# A minibinder against a HEPN domain surface

The surface this binder covers is built mostly from helices, with loops alongside, and mixes aromatic, aliphatic and charged side chains. It belongs to a MAE-28990/MAE-18760-like HEPN domain-containing protein from Bacillota.

Target sequence: MDIINEDYVSFYTDWFNGRDKAMDFLERCYEVPNGNFIPLRLANKLARVIIFSDFCMTHKRGNRSVQIFLWMALIESIEYIYFPDKDSQKVDKLSVILCFFRNYISTEDKDLLLQNLRRSISDDRFDKTKEINIDIIARILYSIRNEFAHGLDFHTSLFSDSNNDVWLETVKLKEFKKDGKEERHYEMSITHQQLRSIIIRSFINLIEEELLK

Starting binder, 63 residues: SEEEREIRAYLTQLEPRQLFMAFFDGIADALDPDNSPAEQQRARNTVEIGAGLLAEWIINLSD

Predicted starting complex, target first:
């Protein structure tokens, strides 16, 4: 059995009921049950990327949108853990992120995200009856990821401090209508810390599901 | 472009923490009104290439 990194044990301690449960979780991944390396690789990747993304916030020019970029890259990396030889230019990154949000965020966490999503009222033609769903959350976060990856716009002030954290994001989603396109603007009021927690819990849900195979 | 190739060559040799610092410096430089338009564009190119390299590092991080 490979040696379990103490930094990862410390990381997982916060997400399990104490250090003993975190060790039990990591040992299950590291036993490579039925020759399946996927849980071990996912567990290491989650810890490494989150620790790195948290380190990013110690920089005086730290930017919470950069953390979101790193979290989206973490989710994208799931595809390469399952398909390590896949050409990166052939990965549909949005589809990977949509699949993650649909399948691994718990019902409770989906409800939290959706309760804290509202449409901007800047356009009175906006149809408030259209469905607001988890795909919209995923598309907003992917849009932030893309602005960094393409050097177009940097959302440097999306979050307040952890005390009474609120963030606002305007995302232009173009939809076809019979007579033209619409733009939609969304605001998210979930805190940065709540989003971080949801991503970590959801990634753990993926690992636990993989361990049951 | 030649500039993009030079930036990529430089950034590819950096350790992850150094790459992260270059990435944040690029963001700051792109937004700095005291930088010339050419300097701001080079910084935007650095951020774009740096983001790709960080994503690749995350993909390959692991074993």
């Amino acid at each position: 059995m490979d040696i379990i990194n103490e930094d990862y044990v410390s990381f997982y301690t916060d997400w399990f009921n104490g250090r003993d449960k975190a060790m039990d979780f990591l040992e299950r991944c590291y036993e490579v049950p039925n020759g399946n390396f996927i849980p071990l690789r996912l567990a290491n990747k989650l810890a490494r990327v989150i620790i790195f993304s948290d380190f990013c916030m110690t920089h005086k020019r730290g930017n919470r949108s950069v953390q979101i970029f790193l979290w989206m890259a973490l989710i994208e990396s799931i595809e390469y853990i399952y398909f390590p030889d896949k050409d990166s230019q052939k990965v549909d990154k949005l589809s990977v992120i949509l699949c993650f949000f649909r399948n691994y965020i718990s019902t409770e966490d989906k409800d939290l995200l959706l309760q804290n999503l509202r449409r901007s009222i800047s356009d009175d033609r906006f149809d408030k009856t259209k469905e607001i769903n988890i795909d919209i959350i995923a598309r907003i976060l992917y849009s932030i990821r893309n602005e960094f990856a393409h050097g177009l716009d940097f959302h440097t002030s999306l979050f307040s401090d952890s005390n009474n954290d609120v963030w606002l994001e305007t995302v232009k989603l173009k939809e076809f209508k019979k007579d033209g396109k619409e733009e939609r603007h969304y605001e998210m009021s979930i805190t940065h810390q709540q989003l971080r927690s949801i991503i970590i819990r959801s990634f753990i849900n993926l690992i636990e599901e993989e361990l049951l195979k | 472009s030649e500039e993009e190739r030079e930036i990529r060559a430089y950034l590819t040799q950096l350790e992850p923490r150094q790459l992260f610092m270059a990435f944040f410096d690029g963001i700051a430089d792109a937004l700095d009104p005291d930088n010339s338009p050419a300097e701001q564009q080079r910084a935007r190119n650095t951020v774009e290439i740096g983001a790709g390299l960080l994503a690749e590092w995350i993909i390959n991080l692991s074993d």

All structures and effects on binding here come from computer prediction of the interface, not from measurement. Each trial makes one or more replacements in the best binder so far, called the parent, which carries forward until a variant outranks it.

## Helix 2 and the binder's tail

Binder Asp25, on helix 2, forms a salt bridge with target Arg61. What does Asp25Glu do? Predicted binding is about the same. Glu25 has no steady partner, which suggests that the bridge contributes little here.

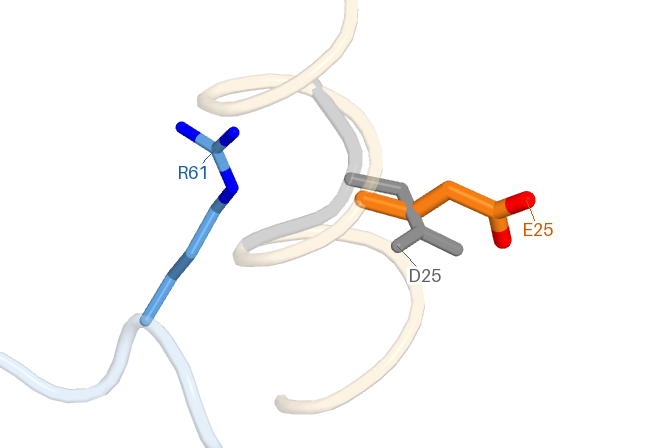
Asp25Glu is shown with the old side chain in gray, the new in orange and target Arg61 in blue. Throughout, dashed lines are the polar contacts of just the one model drawn; the discussion ignores those that don't recur across predictions.

Binder Phe24 lies against the target loop of His59, Arg61, Gly62 and Asn63. How does Phe24Met fare? It is predicted to bind better and becomes the parent. Met24 keeps Arg61 and Gly62 and reaches target Val66; a flexible chain may fit beside this loop more easily than a rigid ring.

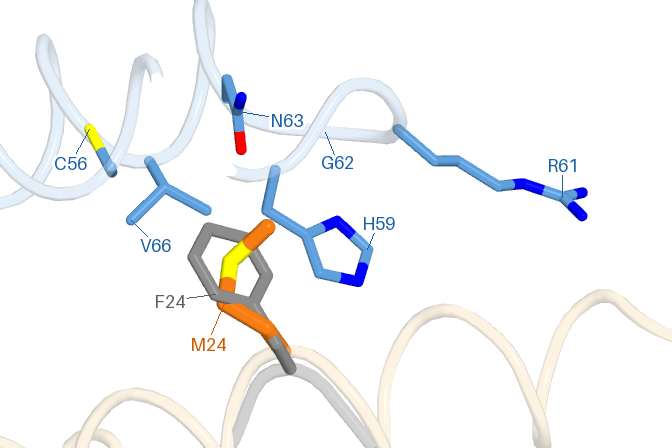
Phe24Met is shown with target His59, Arg61, Gly62, Asn63 and Val66.

The binder's last residue, Asp63, rests on target Leu40 and Arg41. Does Asp63Thr matter? Computed binding hardly moves. Thr63 only brushes target Arg48, so the tail's earlier contacts seem dispensable.

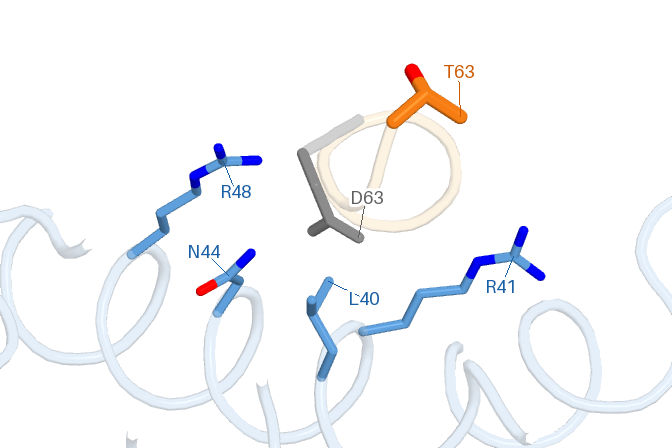
Asp63Thr is shown with target Leu40, Arg41, Asn44 and Arg48.

## Across the face of helices 2 and 3

Binder Pro16 touches target Phe52, Met24 meets target Arg61, Gly62 and Val66, and Val47 grazes target Phe148. What follows from Pro16Tyr, Met24Gln and Val47Tyr together? The variant is predicted to bind far worse and cannot be placed reliably on the target. The tyrosines may crowd the interface, but no single replacement can be blamed.

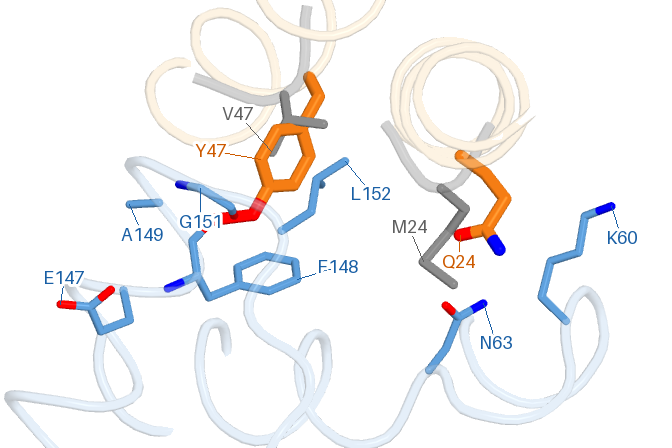
Met24Gln and Val47Tyr are shown with target Lys60, Asn63, Phe148 and Leu152.

Binder Glu48, on helix 3, lightly touches target Phe148 and Ala149. What about Glu48Met? The prediction is essentially unchanged. Met48 settles against target His150 while binder Ile58 loses target Leu70, so a gain and a loss may cancel.

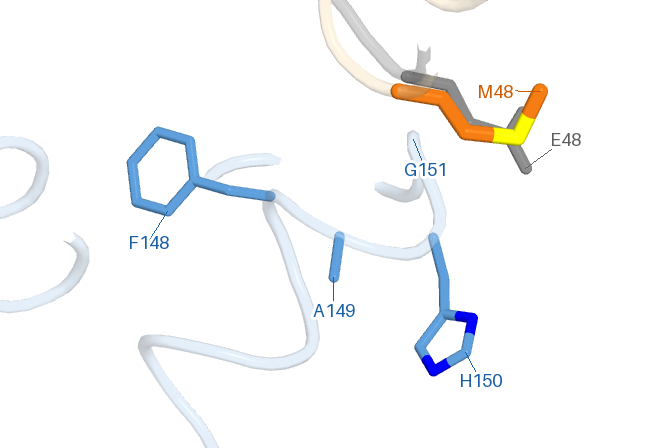
Glu48Met is shown with target Phe148, Ala149, His150 and Gly151.

Binder Leu54 leans on target Phe52. What is the effect of Leu54Lys? Binding is predicted to be far worse, and the complex has no dependable arrangement. The likely cause is the cost of drawing a charged group out of water into hydrophobic surroundings.

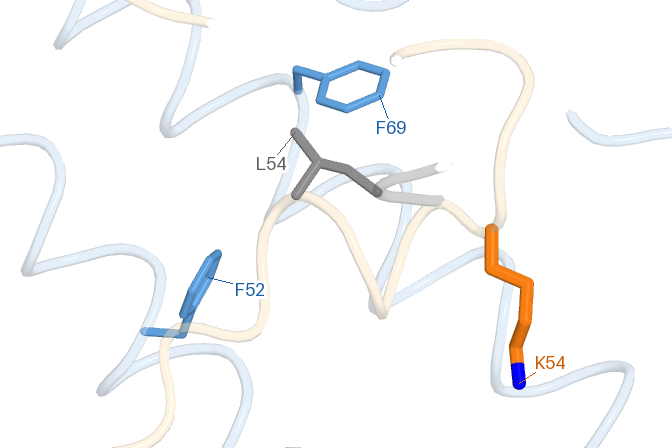
Leu54Lys, laid onto the parent's pose, is shown with target Phe52 and Phe69.

Binder Ile59 touches target Tyr80 and makes a backbone hydrogen bond to target Lys45. What if Ile59Thr joins Glu48Asp, near target Phe148 and Ala149, and Leu54Gln, at target Phe52? The combination is predicted to bind worse. Asp48 and Thr59 keep their predecessors' contacts, but Gln54 only skims target Phe52 and Leu70, and binder Ile27 loses target Phe154. Looser hydrophobic packing at 54 would agree with the lysine result, though this trial does not isolate it.

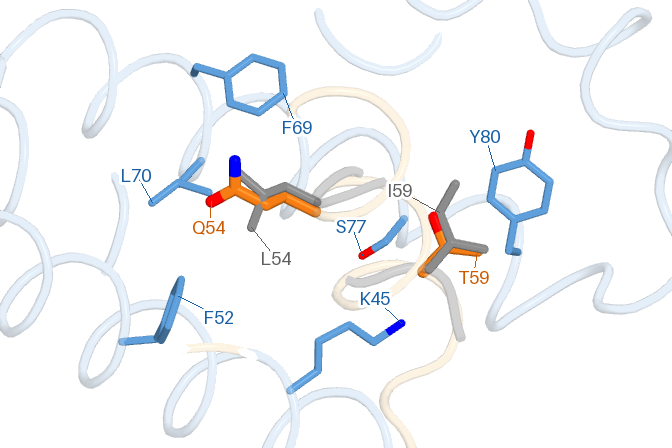
Ile59Thr and Leu54Gln are shown with target Lys45, Phe52, Leu70 and Tyr80.

Binder Trp57 also lies against target Phe52. How does Trp57Phe do alongside Met24His, at the target's Arg61 loop, and Val47Leu, near target Phe148? This variant is predicted to bind far worse. Its placement is uncertain, so contacts cannot say why; a smaller ring at 57 and a new ring at 24 are both possible causes.

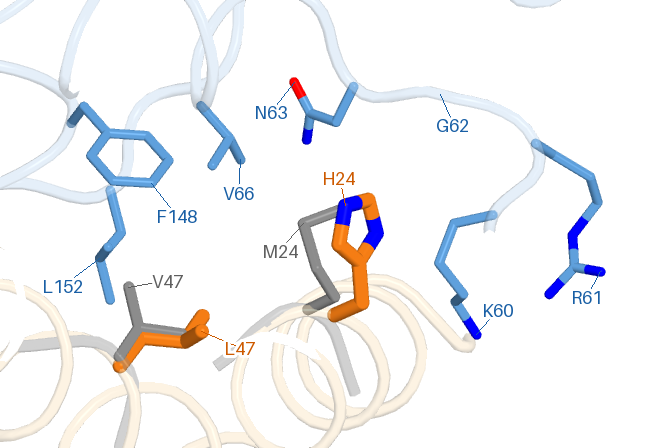
Met24His and Val47Leu are shown with target Arg61, Gly62, Val66 and Phe148.

Binder Ala28 just reaches target Arg61. What happens when Ala28Tyr accompanies Met24Gln, on the same target loop, and Trp57Ile, at target Phe52? Predicted binding is far worse, with no trustworthy model of the complex. Tyrosine might crowd the loop and isoleucine might leave Phe52 less covered, but the effects cannot be separated.

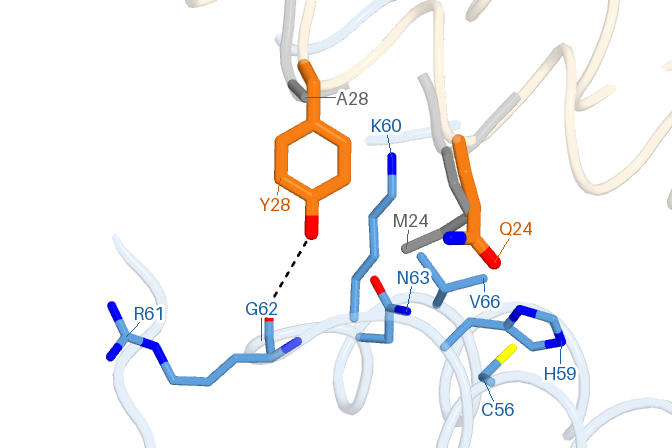
Met24Gln and Ala28Tyr are shown with target His59, Arg61, Gly62 and Val66.

With binder Met24 lying among target Arg61, Gly62 and Val66, what does Met24Trp do alone? It is predicted to bind worse, and the binder's position becomes uncertain. Since phenylalanine also ranks below methionine, the site appears to disfavor bulky rings.

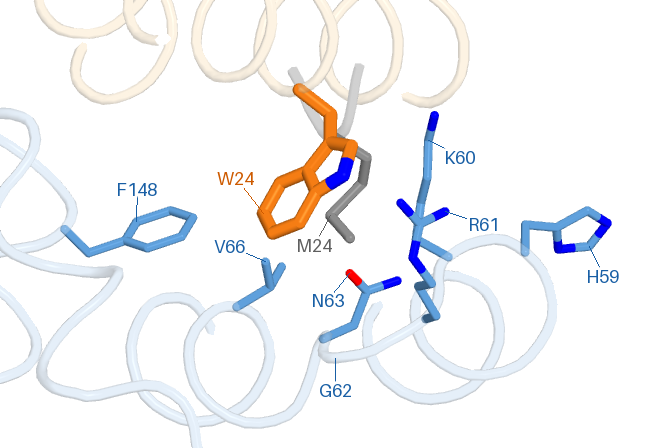
Met24Trp is shown with target Arg61, Gly62, Asn63 and Val66.

## The end of helix 3 and the target's loops

Binder Ile59 contacts target Tyr80 and, through a backbone hydrogen bond, Lys45. Does moving its branch with Ile59Leu make a difference? The variant is predicted to bind worse. Leu59 retains those contacts and adds target Ser77, so the contacts do not explain the decline.

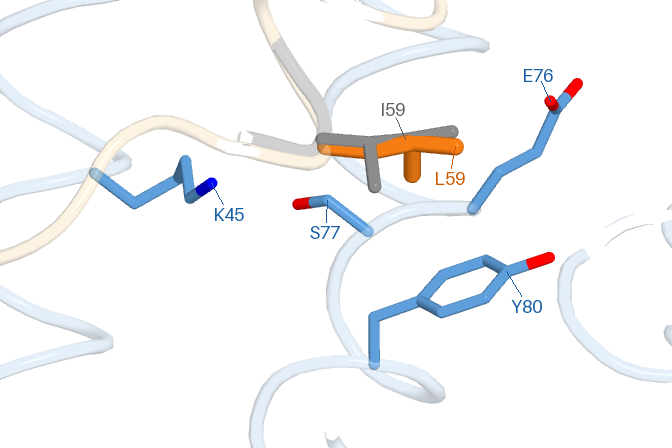
Ile59Leu is shown with target Lys45, Ser77 and Tyr80.

Binder Ile58 nestles among target Val49, Leu70 and Ala73, with a backbone hydrogen bond to Lys45. Binder Leu31 covers target Phe154, and Ala28 grazes target Arg61. What comes of Ala28Asp, Leu31Gln and Ile58Tyr? Together they are predicted to bind far worse, and no reliable complex emerges. Tyrosine may be too large at 58, or glutamine too polar at 31, but neither is tested alone.

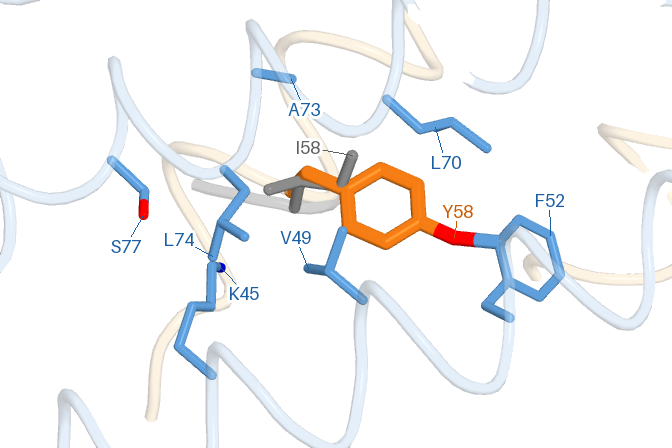
Ile58Tyr is shown with target Lys45, Val49, Leu70 and Ala73.

How does Ile59Arg fare, putting a positive charge where isoleucine meets target Lys45 and Tyr80? It is predicted to bind far better and becomes the parent, with Met24 retained. Arg59 keeps the same partners, and binder Val47 now sits against target Phe148. A long chain with a charged tip may suit a partly exposed site, though the contacts hardly account for so large a gain.

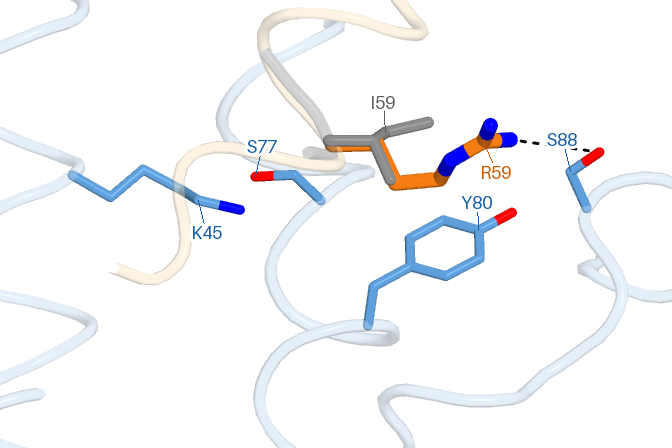
Ile59Arg is shown with target Lys45, Ser77, Tyr80 and Ser88.

In this parent, binder Met24 rests on target Gly62. What does Met24Glu change? It is predicted to bind about as well, so methionine stays. Glu24 only brushes target Arg61, Gly62 and Asn63, and binder Met21 loses target Phe55. Gains in the tail may compensate: binder Leu61 meets target Lys45, and binder Asp63 makes a backbone hydrogen bond to target Asn44. Flexibility may matter more than hydrophobicity at 24.

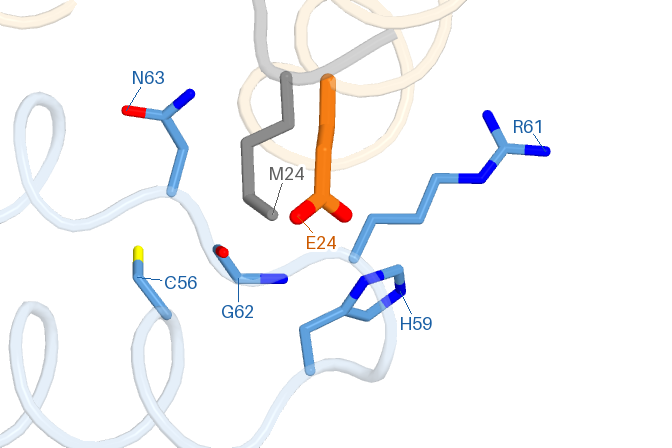
Met24Glu is shown with target Arg61, Gly62 and Asn63.

## Around the target's phenylalanines

Binder Ala30 grazes target Phe154, Trp57 covers target Phe52, and Ile58 sits among target Val49, Leu70 and Ala73. What do Ala30Tyr, Trp57Glu and Ile58Trp produce? The variant is predicted to bind far worse and has no well-defined position. A charge beside Phe52 or excess bulk at 58 could each be responsible.

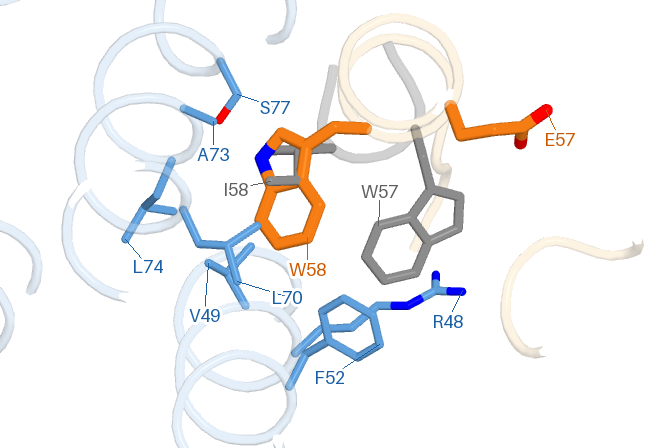
Ile58Trp and Trp57Glu are shown with target Val49, Phe52, Leu70 and Ala73.

Binder Phe20 contacts target Phe52, Phe55, Cys56, Val66 and Leu70. Binder Glu48 now touches target His150, and Ala55 just reaches target Phe69 and Ala73. What about Phe20Leu, Glu48Lys and Ala55Ile? The combination is predicted to bind far better, and all three replacements enter the parent. Leu20 keeps Phe52 and Cys56, Lys48 keeps His150, and Ile55 presses against Phe69, as binder Phe23 and Leu54 now do too. Less bulk at 20 and more at 55 may seat both helices closer around Phe69, but the credit belongs to the set.

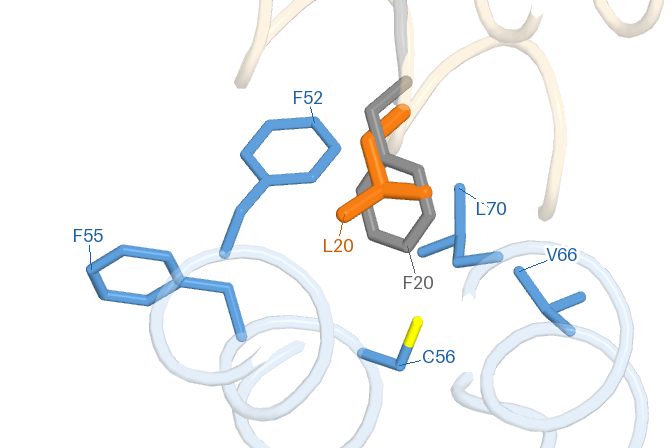
Phe20Leu is shown with target Phe52, Phe55, Cys56, Val66 and Leu70.

Binder Arg17 lies across target Phe52 and Phe55. What is the effect of Arg17Met? Predicted binding stays level, and arginine remains. Met17 touches the same rings, suggesting that the nonpolar stretch of the side chain matters more than its charge.

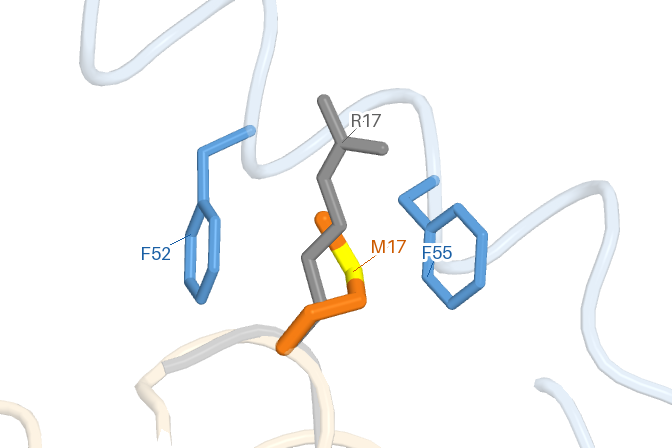
Arg17Met is shown with target Phe52 and Phe55.

## The whole interface

The best design carries Phe20Leu, Phe24Met, Glu48Lys, Ala55Ile and Ile59Arg. It is predicted to bind far better than the start, with a confidently modelled interface.

Final binder: SEEEREIRAYLTQLEPRQLLMAFMDGIADALDPDNSPAEQQRARNTVKIGAGLLIEWIRNLSD

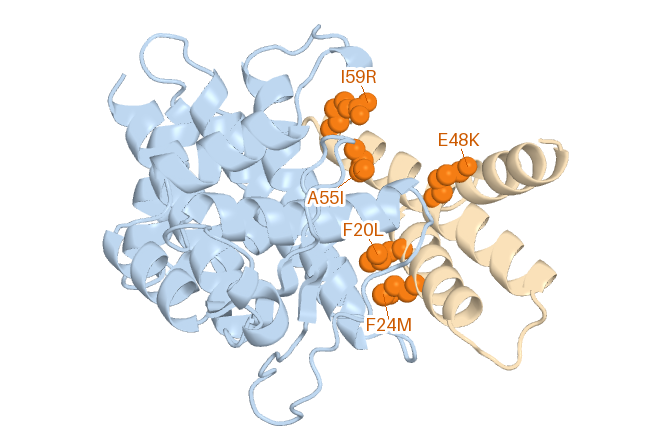
The final complex is shown with the target in pale blue, the binder in pale orange and side chains that differ from the start as orange spheres.

The predictions favor a hydrophobic face over target Phe52, Val66, Phe69, Leu70, Phe148 and Phe154. Binder Leu20, Phe23, Ile27 and Leu31 supply it from helix 2, and Val47, Ala51, Leu54, Ile55, Trp57 and Ile58 from helix 3. The case for a nonpolar residue is most direct at 54. Leu20 and Ile55 are favored as a group with Lys48, while support for the rest comes from modelled contacts or combined replacements.

Around that face, the predictions favor arginine at binder position 59, beside target Tyr80, and a flexible chain such as methionine at 24, beside the target's Arg61 loop. Binder positions 17, 25, 48 and 63 tolerate the single replacements tried. The computed results argue against lysine at 54, bulky rings at 24 and leucine at 59 and, less certainly, against glutamine at 54, large aromatics at 58 and giving up Trp57.